The target is a COQ10 START domain-containing protein from unclassified Gammaproteobacteria: MKRNFSIQRFITRRRDVIYSKIANFENYVNFVPGCSSAQLIEKNDDFEIGKLEFNFLIRNYSIKSKNVLSENSIEILQIEGPFDHFEGEWTIKKFGSESSEVNFHAEFELPFLLDNLLPDKAIETFFDKAIKGFIDELVNKKED

The starting design is a minibinder of 91 residues: MITFILRVKDENGKLLKEITIEAKDLIESLIDLYNEFPDKKITLIIEGFGKMNDEQFEELWEFVVDASQSITKSSGLEVDKEDIKLIYYNN

Computed backbone of the complex, before any changes:
């Protein structure tokens, strides 16, 4: 069954600061819930490939993704992982001189096991926690 | 809709607990059951009702074993596959 998730936030940080944080694959260990490892495998100007390891619903998962880098967006495509299908996209736009509009949207399909055993709203809660963790990192930490 | 009947038996075969749940409650129920009987050697018997093929059944069984072992790992108790039985009925 196809599912989706969307969230929008306005953040008092410049677009380029936010974009660089999202494009830094190794930073995902700091805000993805239950994440123990974020390993960058390959990177060039057009895309990056990386691997996350995380705990979700008392089980460890590994996801390998290709993140396509564009001027105002980062598209996340699962290469290998728990979803039957997953496509995500960050969109980061300038809103003011020191603020940005940040959007995240995902469309995905879960395999039989996860589709039947997940508590209601478990996936939405996971994404919501991840986005809040990311925002907290931006607000509470100043870059040197 | 998939439902489960969970039964906990002690080493003598005595039924200690039986609950009926919807599949979405399985993970929480496993946590609760193992926390309720931390000092006993138990057998967990799970009967599943709903539509699933053989591959899905095997996937579910592997999940239940992995979850049970993860839940009990911090207590120092080891749960083996022979301590868990999964039976399903297609309807």
């Amino acid at each position: 069954m196809k599912r989706n998730f969307s969230i929008q936030r306005f953040i008092t940080r410049r677009r380029d600061v936010i974009y660089s944080k999202i494009a830094n694959f190794e930073n995902y260990v700091n805000f993805v819930p239950g994440c123990s490892s974020a390993q960058l495998i390959e990177k060039n100007d057009d895309f990056e490939i990386g691997k996350l390891e995380f705990n979700f619903l008392i089980r460890n998962y590994s996801i390998k993704s290709k993140n396509v880098l564009s001027e105002n967006s980062i598209e996340i495509l699962q290469i290998e992982g728990p979803f039957d299908h997953f496509e995500g996209e960050w969109t980061i736009k300038k809103f003011g001189s020191e603020s940005s509009e940040v959007n995240f949207h995902a469309e995905f399909e879960l395999p039989f096991l996860l589709d039947n055993l997940l508590p209601d709203k478990a996936i939405e809660t996971f994404f919501d926690k991840a986005i809040k963790g990311f925002i907290d990192e931006l607000v509470n930490k100043k870059e040197d | 809709m998939i439902t489960f009947i969970l039964r906990v038996k002690d080493e003598n075969g005595k039924l200690l607990k039986e609950i009926t749940i919807e599949a979405k409650d399985l993970i929480e129920s496993l946590i609760d059951l193992y926390n309720e009987f931390p000092d006993k050697k138990i057998t967990l018997i799970i009967e599943g009702f709903g539509k699933m093929n053989d591959e899905q059944f095997e996937e579910l069984w592997e999940f239940v074993v992995d979850a049970s072992q993860s839940i009990t790992k911090s207590s120092g108790l080891e749960v083996d596959k022979e301590d868990i039985k999964l039976i399903y009925y297609n309807n």

The site joins two stretches of the target. One supplies L57, I58 and R59; the other supplies helical F112, L113, N116 and L117, then a loop through L118, P119 and D120. The surface is largely hydrophobic, with charges of both signs.

The binder meets it mainly with two helices. From the first, L26 lies against target L117 and I27 against target L57 and I58, while K24 forms a salt bridge with target D120. From the second, F63 contacts target R59, L113 and L117, and D66 pairs with that arginine.

All structures and outcomes here come from computation, not experiment. Each candidate makes swaps in the template, the best design so far, and is compared with it.

Our model estimates that F63Y, S75G and L77R together boost binding. Y63 keeps the phenylalanine's contacts and adds a hydrogen bond to the backbone of target L57, while binder I31 gains contact with target I58. Positions 75 and 77 make no lasting contact before or after, so the new hydroxyl is the likeliest contributor, though it is not tested alone. This candidate becomes the template.

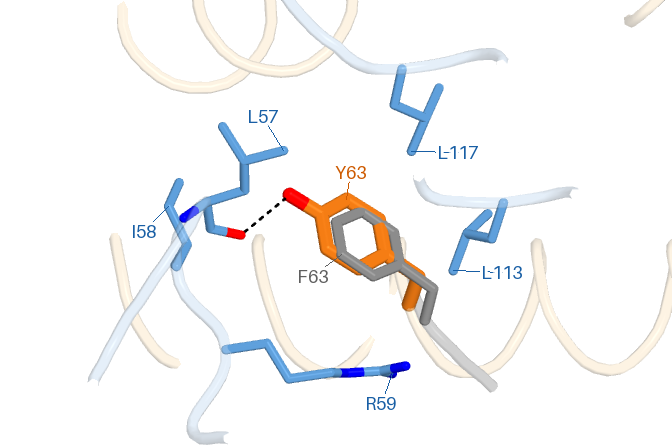
F63Y is shown with the old side chain in gray, the new one in orange, and target L57, I58, R59, L113 and L117 in blue. Each close-up shows one of several predicted models, with close polar atoms joined by dashes; a bond that most other predictions lack is treated as absent in the text.

When Q56K and Y63R are modeled, the complex is greatly destabilized. In the template, second-helix Q56 rests against target F112 and Y63 spans both stretches of the site. The candidate cannot be placed reliably; losing the ring and bringing positive charge beside target R59 are plausible causes. The template stays.

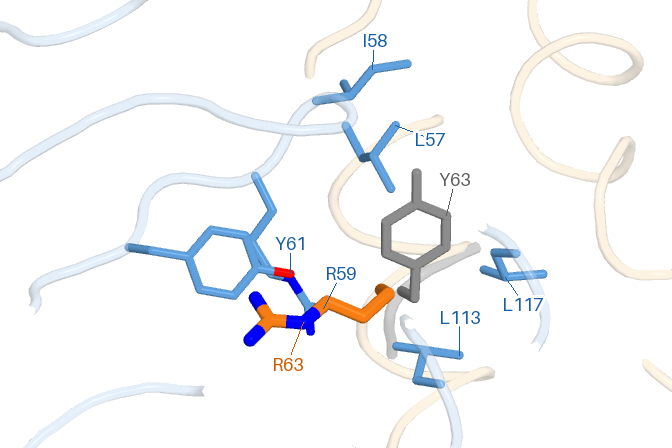
Y63R is laid onto the template's pose near target L57, R59, L113 and L117.

The prediction for A23G with E59Q is that binding is sharply down. Position 23, in the first helix, only grazes target N116 and L117 either way, while Q59, in the second, loosens the glutamate's contact with target L113. Binder I2 and F4 actually gain contacts, so the interface hardly explains so large a loss; glycine may weaken the helix. Neither swap is kept.

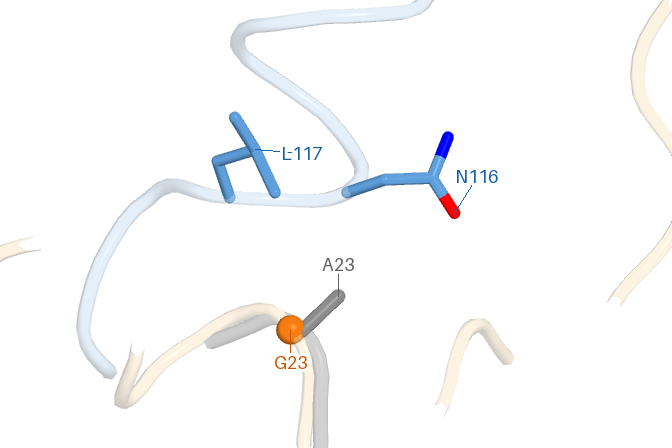
A23G is shown beside target N116 and L117.

With L60M and A67L applied to the second helix, predicted binding is enhanced. L60 lay against target L113, whereas the longer, flexible methionine also reaches target F112 and L117. L67 meets target I58 as alanine did; binder Y63 joins it there, while I27, I31 and I71 lose that contact. Fuller coverage of the hydrophobic surface may explain the gain. Both swaps enter the template.

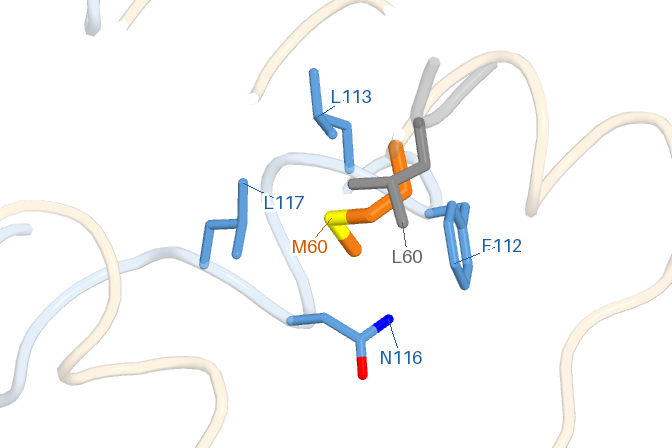
L60M is shown with target F112, L113, N116 and L117.

In computed binding, the E59D and Y88F candidate is improved. The shorter D59 merely brushes target R59 and L113, and strand position 88 has no steady contact in either form. Binder M60 loses target F112, and D66 loses its packing with target R59 but keeps the salt bridge. These contacts do not explain the gain. The candidate becomes the template.

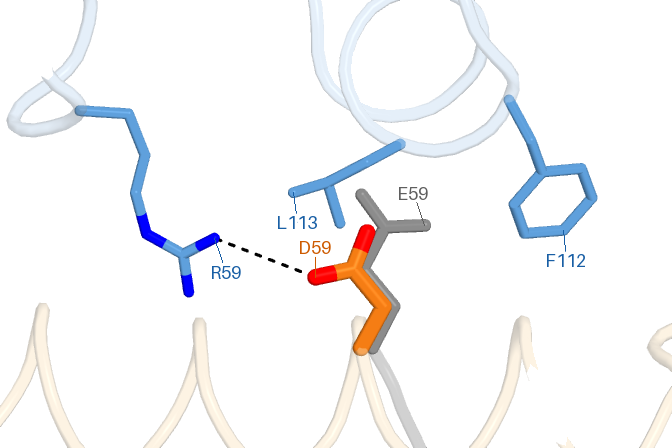
Binder E59D is shown with target R59, F112 and L113.

The K24I and L67I candidate is expected to bind far worse. Template K24 lies against target D120, pairs with its charge and makes a backbone hydrogen bond to target N116; isoleucine only skims this region. I67 still meets target I58, but binder D66 loses its salt bridge. Losing both charge pairs probably matters, and the template stands.

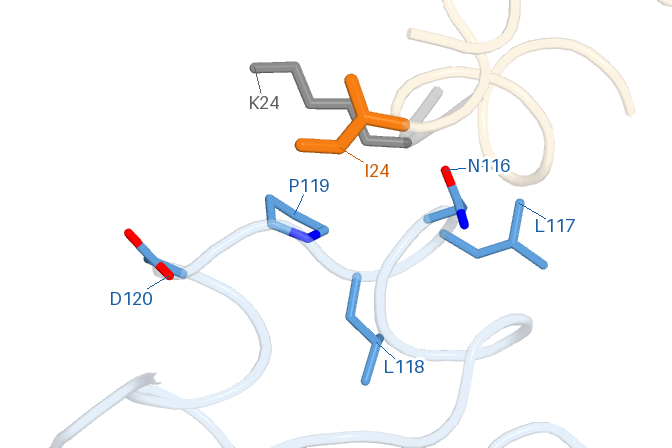
K24I is shown with target N116 through D120.

Our model estimates that K24F with I27L greatly diminishes binding. F24 trades the lysine's polar interactions for contact with target P119, and L27 draws back from target L57. Binder A23 loses target N116 and the D66 salt bridge breaks, although S70 gains target I58. The new packing apparently cannot repay these losses, and both swaps are dropped.

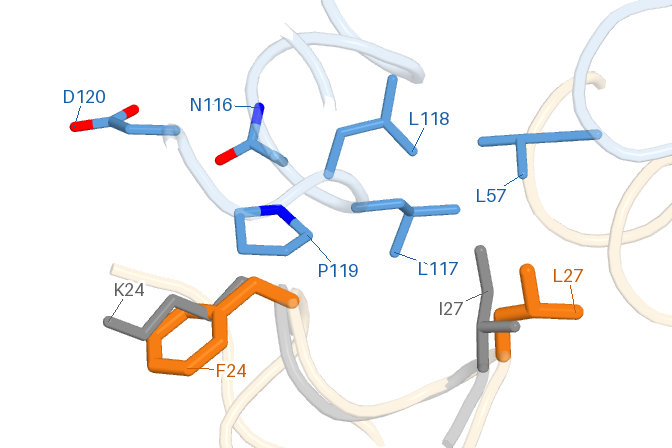
K24F and I27L are shown with target L57, N116, P119 and D120.

When M60I and Y63L are modeled, the complex is strongly destabilized. I60 contacts target F112 instead of L113 and L117. L63 retains target R59 and L113 but loses I58, L117 and the hydrogen bond to L57. Both replacements are hydrophobic, which suggests that reach and shape count too. The template is retained.

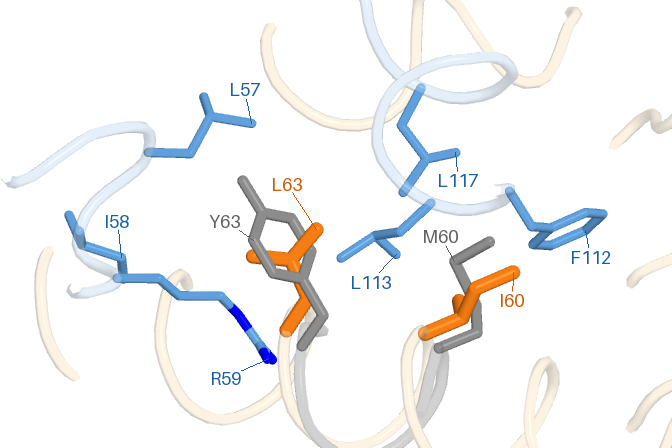
Y63L and M60I are shown with target L57, R59, F112, L113 and L117.

For K24G, L26G and K51L, the call is that predicted binding is far down. The glycines remove side chains that met target D120 and L117, and may loosen the first helix; loop residue K51 had only a glancing contact with target F112. No dependable arrangement emerges to test this reading, and the candidate is set aside.

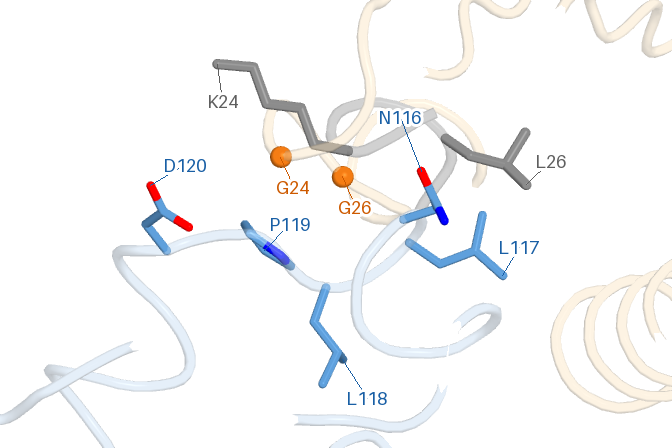
K24G and L26G are shown with target N116 through D120.

With Q56E, Y63K and L67N applied, binding is expected to be much reduced. The model finds no trustworthy placement. Charged or polar groups replace the partners of target F112, L113 and I58, and would presumably shed water with little compensation from those nonpolar side chains. The template is unchanged.

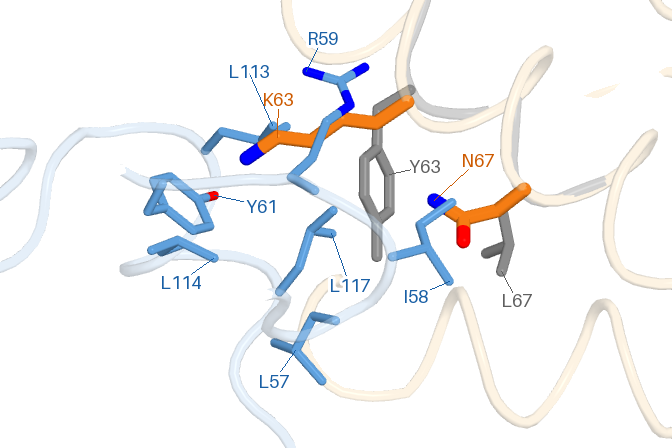
Y63K and L67N are laid onto the template's pose near target I58, R59, L113 and L117.

Binding-wise, the A23M, Y63V and S70I candidate is predicted to be severely impaired. M23 extends from target N116 to F112 and L117, I70 settles against target I58, and binder E62 pairs with target R59. However, the small V63 loses the hydrogen bond and target I58 and L117, while binder I2, K24 and M60 also shed contacts. The additions seem unable to offset this, and none is carried forward.

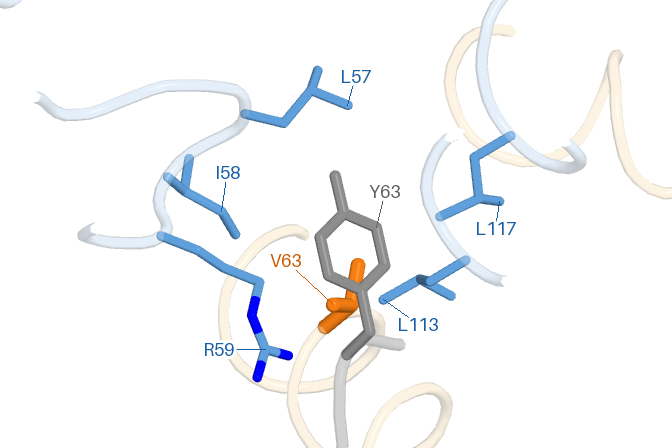
Y63V is shown with target L57, I58, R59, L113 and L117.

The I2L and I27V candidate binds worse, by the model's estimate. In its loop, L2 keeps the isoleucine's contacts with target F112 and N116, but the shorter V27 no longer reaches target L57. Binder K24 and D66 both lose their salt bridges, perhaps through a small shift in seating. The template holds.

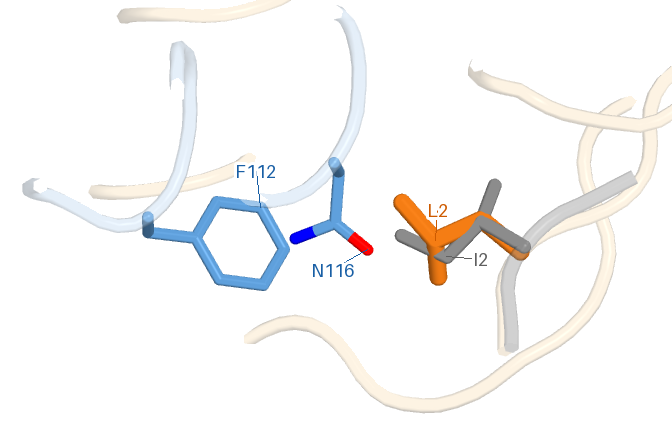
I2L is shown beside target F112 and N116.

Our model estimates that Q56E, Y63Q and L67N steeply diminish binding. The binder's position is too uncertain to assign contacts. Glutamine is neutral, so positive charge at 63 is unlikely to be the whole problem in the matching lysine candidate; lost nonpolar surface could explain both. These swaps are discarded.

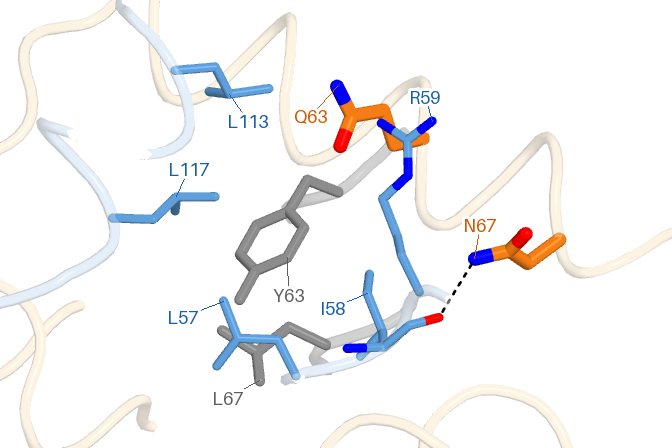
Y63Q and L67N are shown with target L57, I58, R59, L113 and L117.

When K24E, D59E and M60L are modeled, the complex is heavily destabilized. E24 keeps the backbone hydrogen bond to target N116 and meets target P119, but its negative charge cannot pair with target D120. The other swaps restore starting residues: E59 regains target L113, and L60 gives up target L117. Charge reversal and the reversions may all contribute. The template stays.

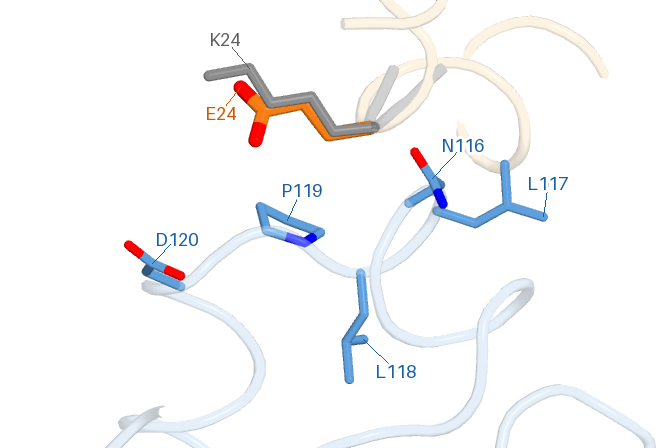
K24E is shown with target N116, P119 and D120.

The forecast for K51I with M52I is that binding is sharply down. In the template's loop, M52 lies against target F112 and K51 just brushes it. Adjacent β-branched residues might distort this loop, but without a reliable complex the cause remains open. Neither swap is adopted.

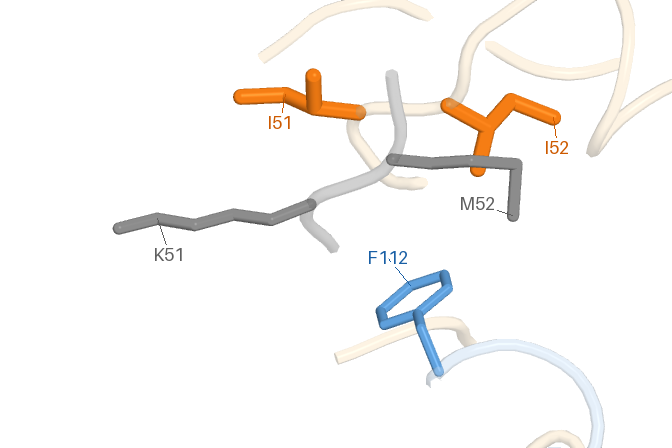
M52I and K51I are shown beside target F112.

With I19L, Q56E and Y63K applied, computed binding is greatly reduced. Strand residue I19 has no regular target partner, so suspicion falls on the new charges facing target F112 and R59, and on the missing ring. The candidate's own contacts cannot be resolved, and the template is kept.

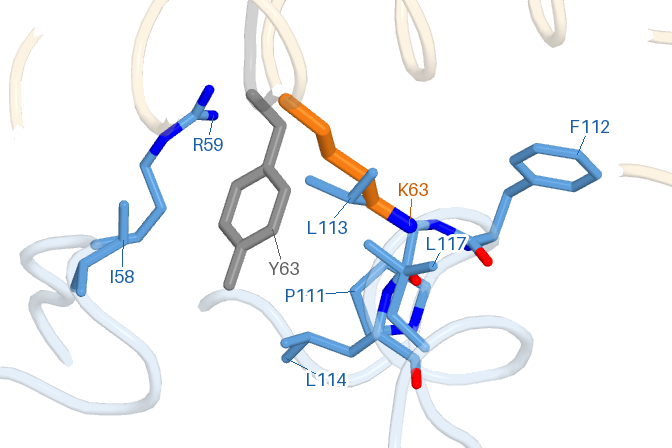
Y63K is laid onto the template's pose near target I58, R59, F112, L113 and L117.

In modeled binding, the L6F and Y63K candidate is badly impaired. No convincing placement appears even with Q56 intact, which points again to the lost tyrosine. Strand residue L6 makes no steady target contact, though a bulkier ring there could disturb the fold. Both swaps are rejected.

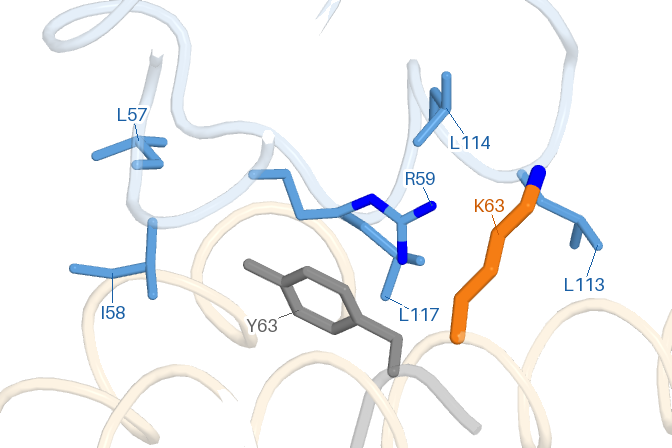
Y63K is shown with target L57, I58, R59, L113 and L117.

The best design overall, confidently modeled and predicted to bind far better than the start, carries E59D, L60M, F63Y, A67L, S75G, L77R and Y88F: MITFILRVKDENGKLLKEITIEAKDLIESLIDLYNEFPDKKITLIIEGFGKMNDEQFEDMWEYVVDLSQSITKSGGREVDKEDIKLIFYNN

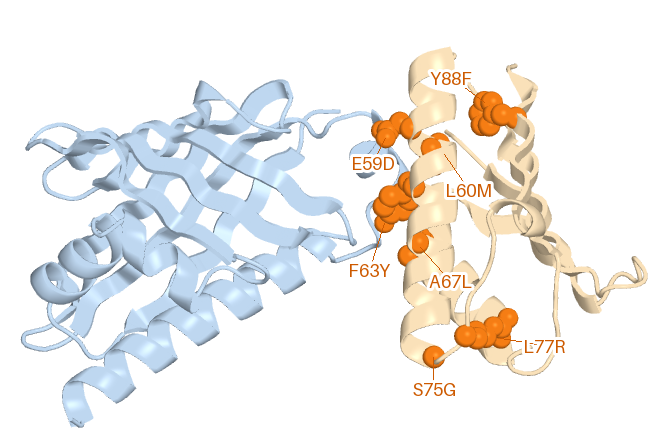
The final complex is shown with the target pale blue, the binder pale orange, and side chains that differ from the start as orange spheres.

The predictions favor a fitted hydrophobic center with complementary charges around it, although every swap was judged in company with others. On the binder, they favor tyrosine at 63, spanning target I58, R59, L113 and L117 and hydrogen bonding to the L57 backbone. Beside it they favor a long, flexible methionine at 60 for target L113 and L117, and leucine at 67 for target I58. Binder L26 and I27 cover target L117 and L57, while binder I2, M52 and Q56 gather around target F112. A positive side chain at binder 24 suits target D120, and a negative one at 66, never itself varied, pairs with target R59.

The predictions disfavor combinations that strip the ring from binder 63, remove or reverse the charge at 24, put glycine into the first helix, or set polar groups against the hydrophobic patch. Even exchanges among nonpolar residues, as at binder 27, 52 and 60, call for care, because this surface appears to select for shape as well as hydrophobicity.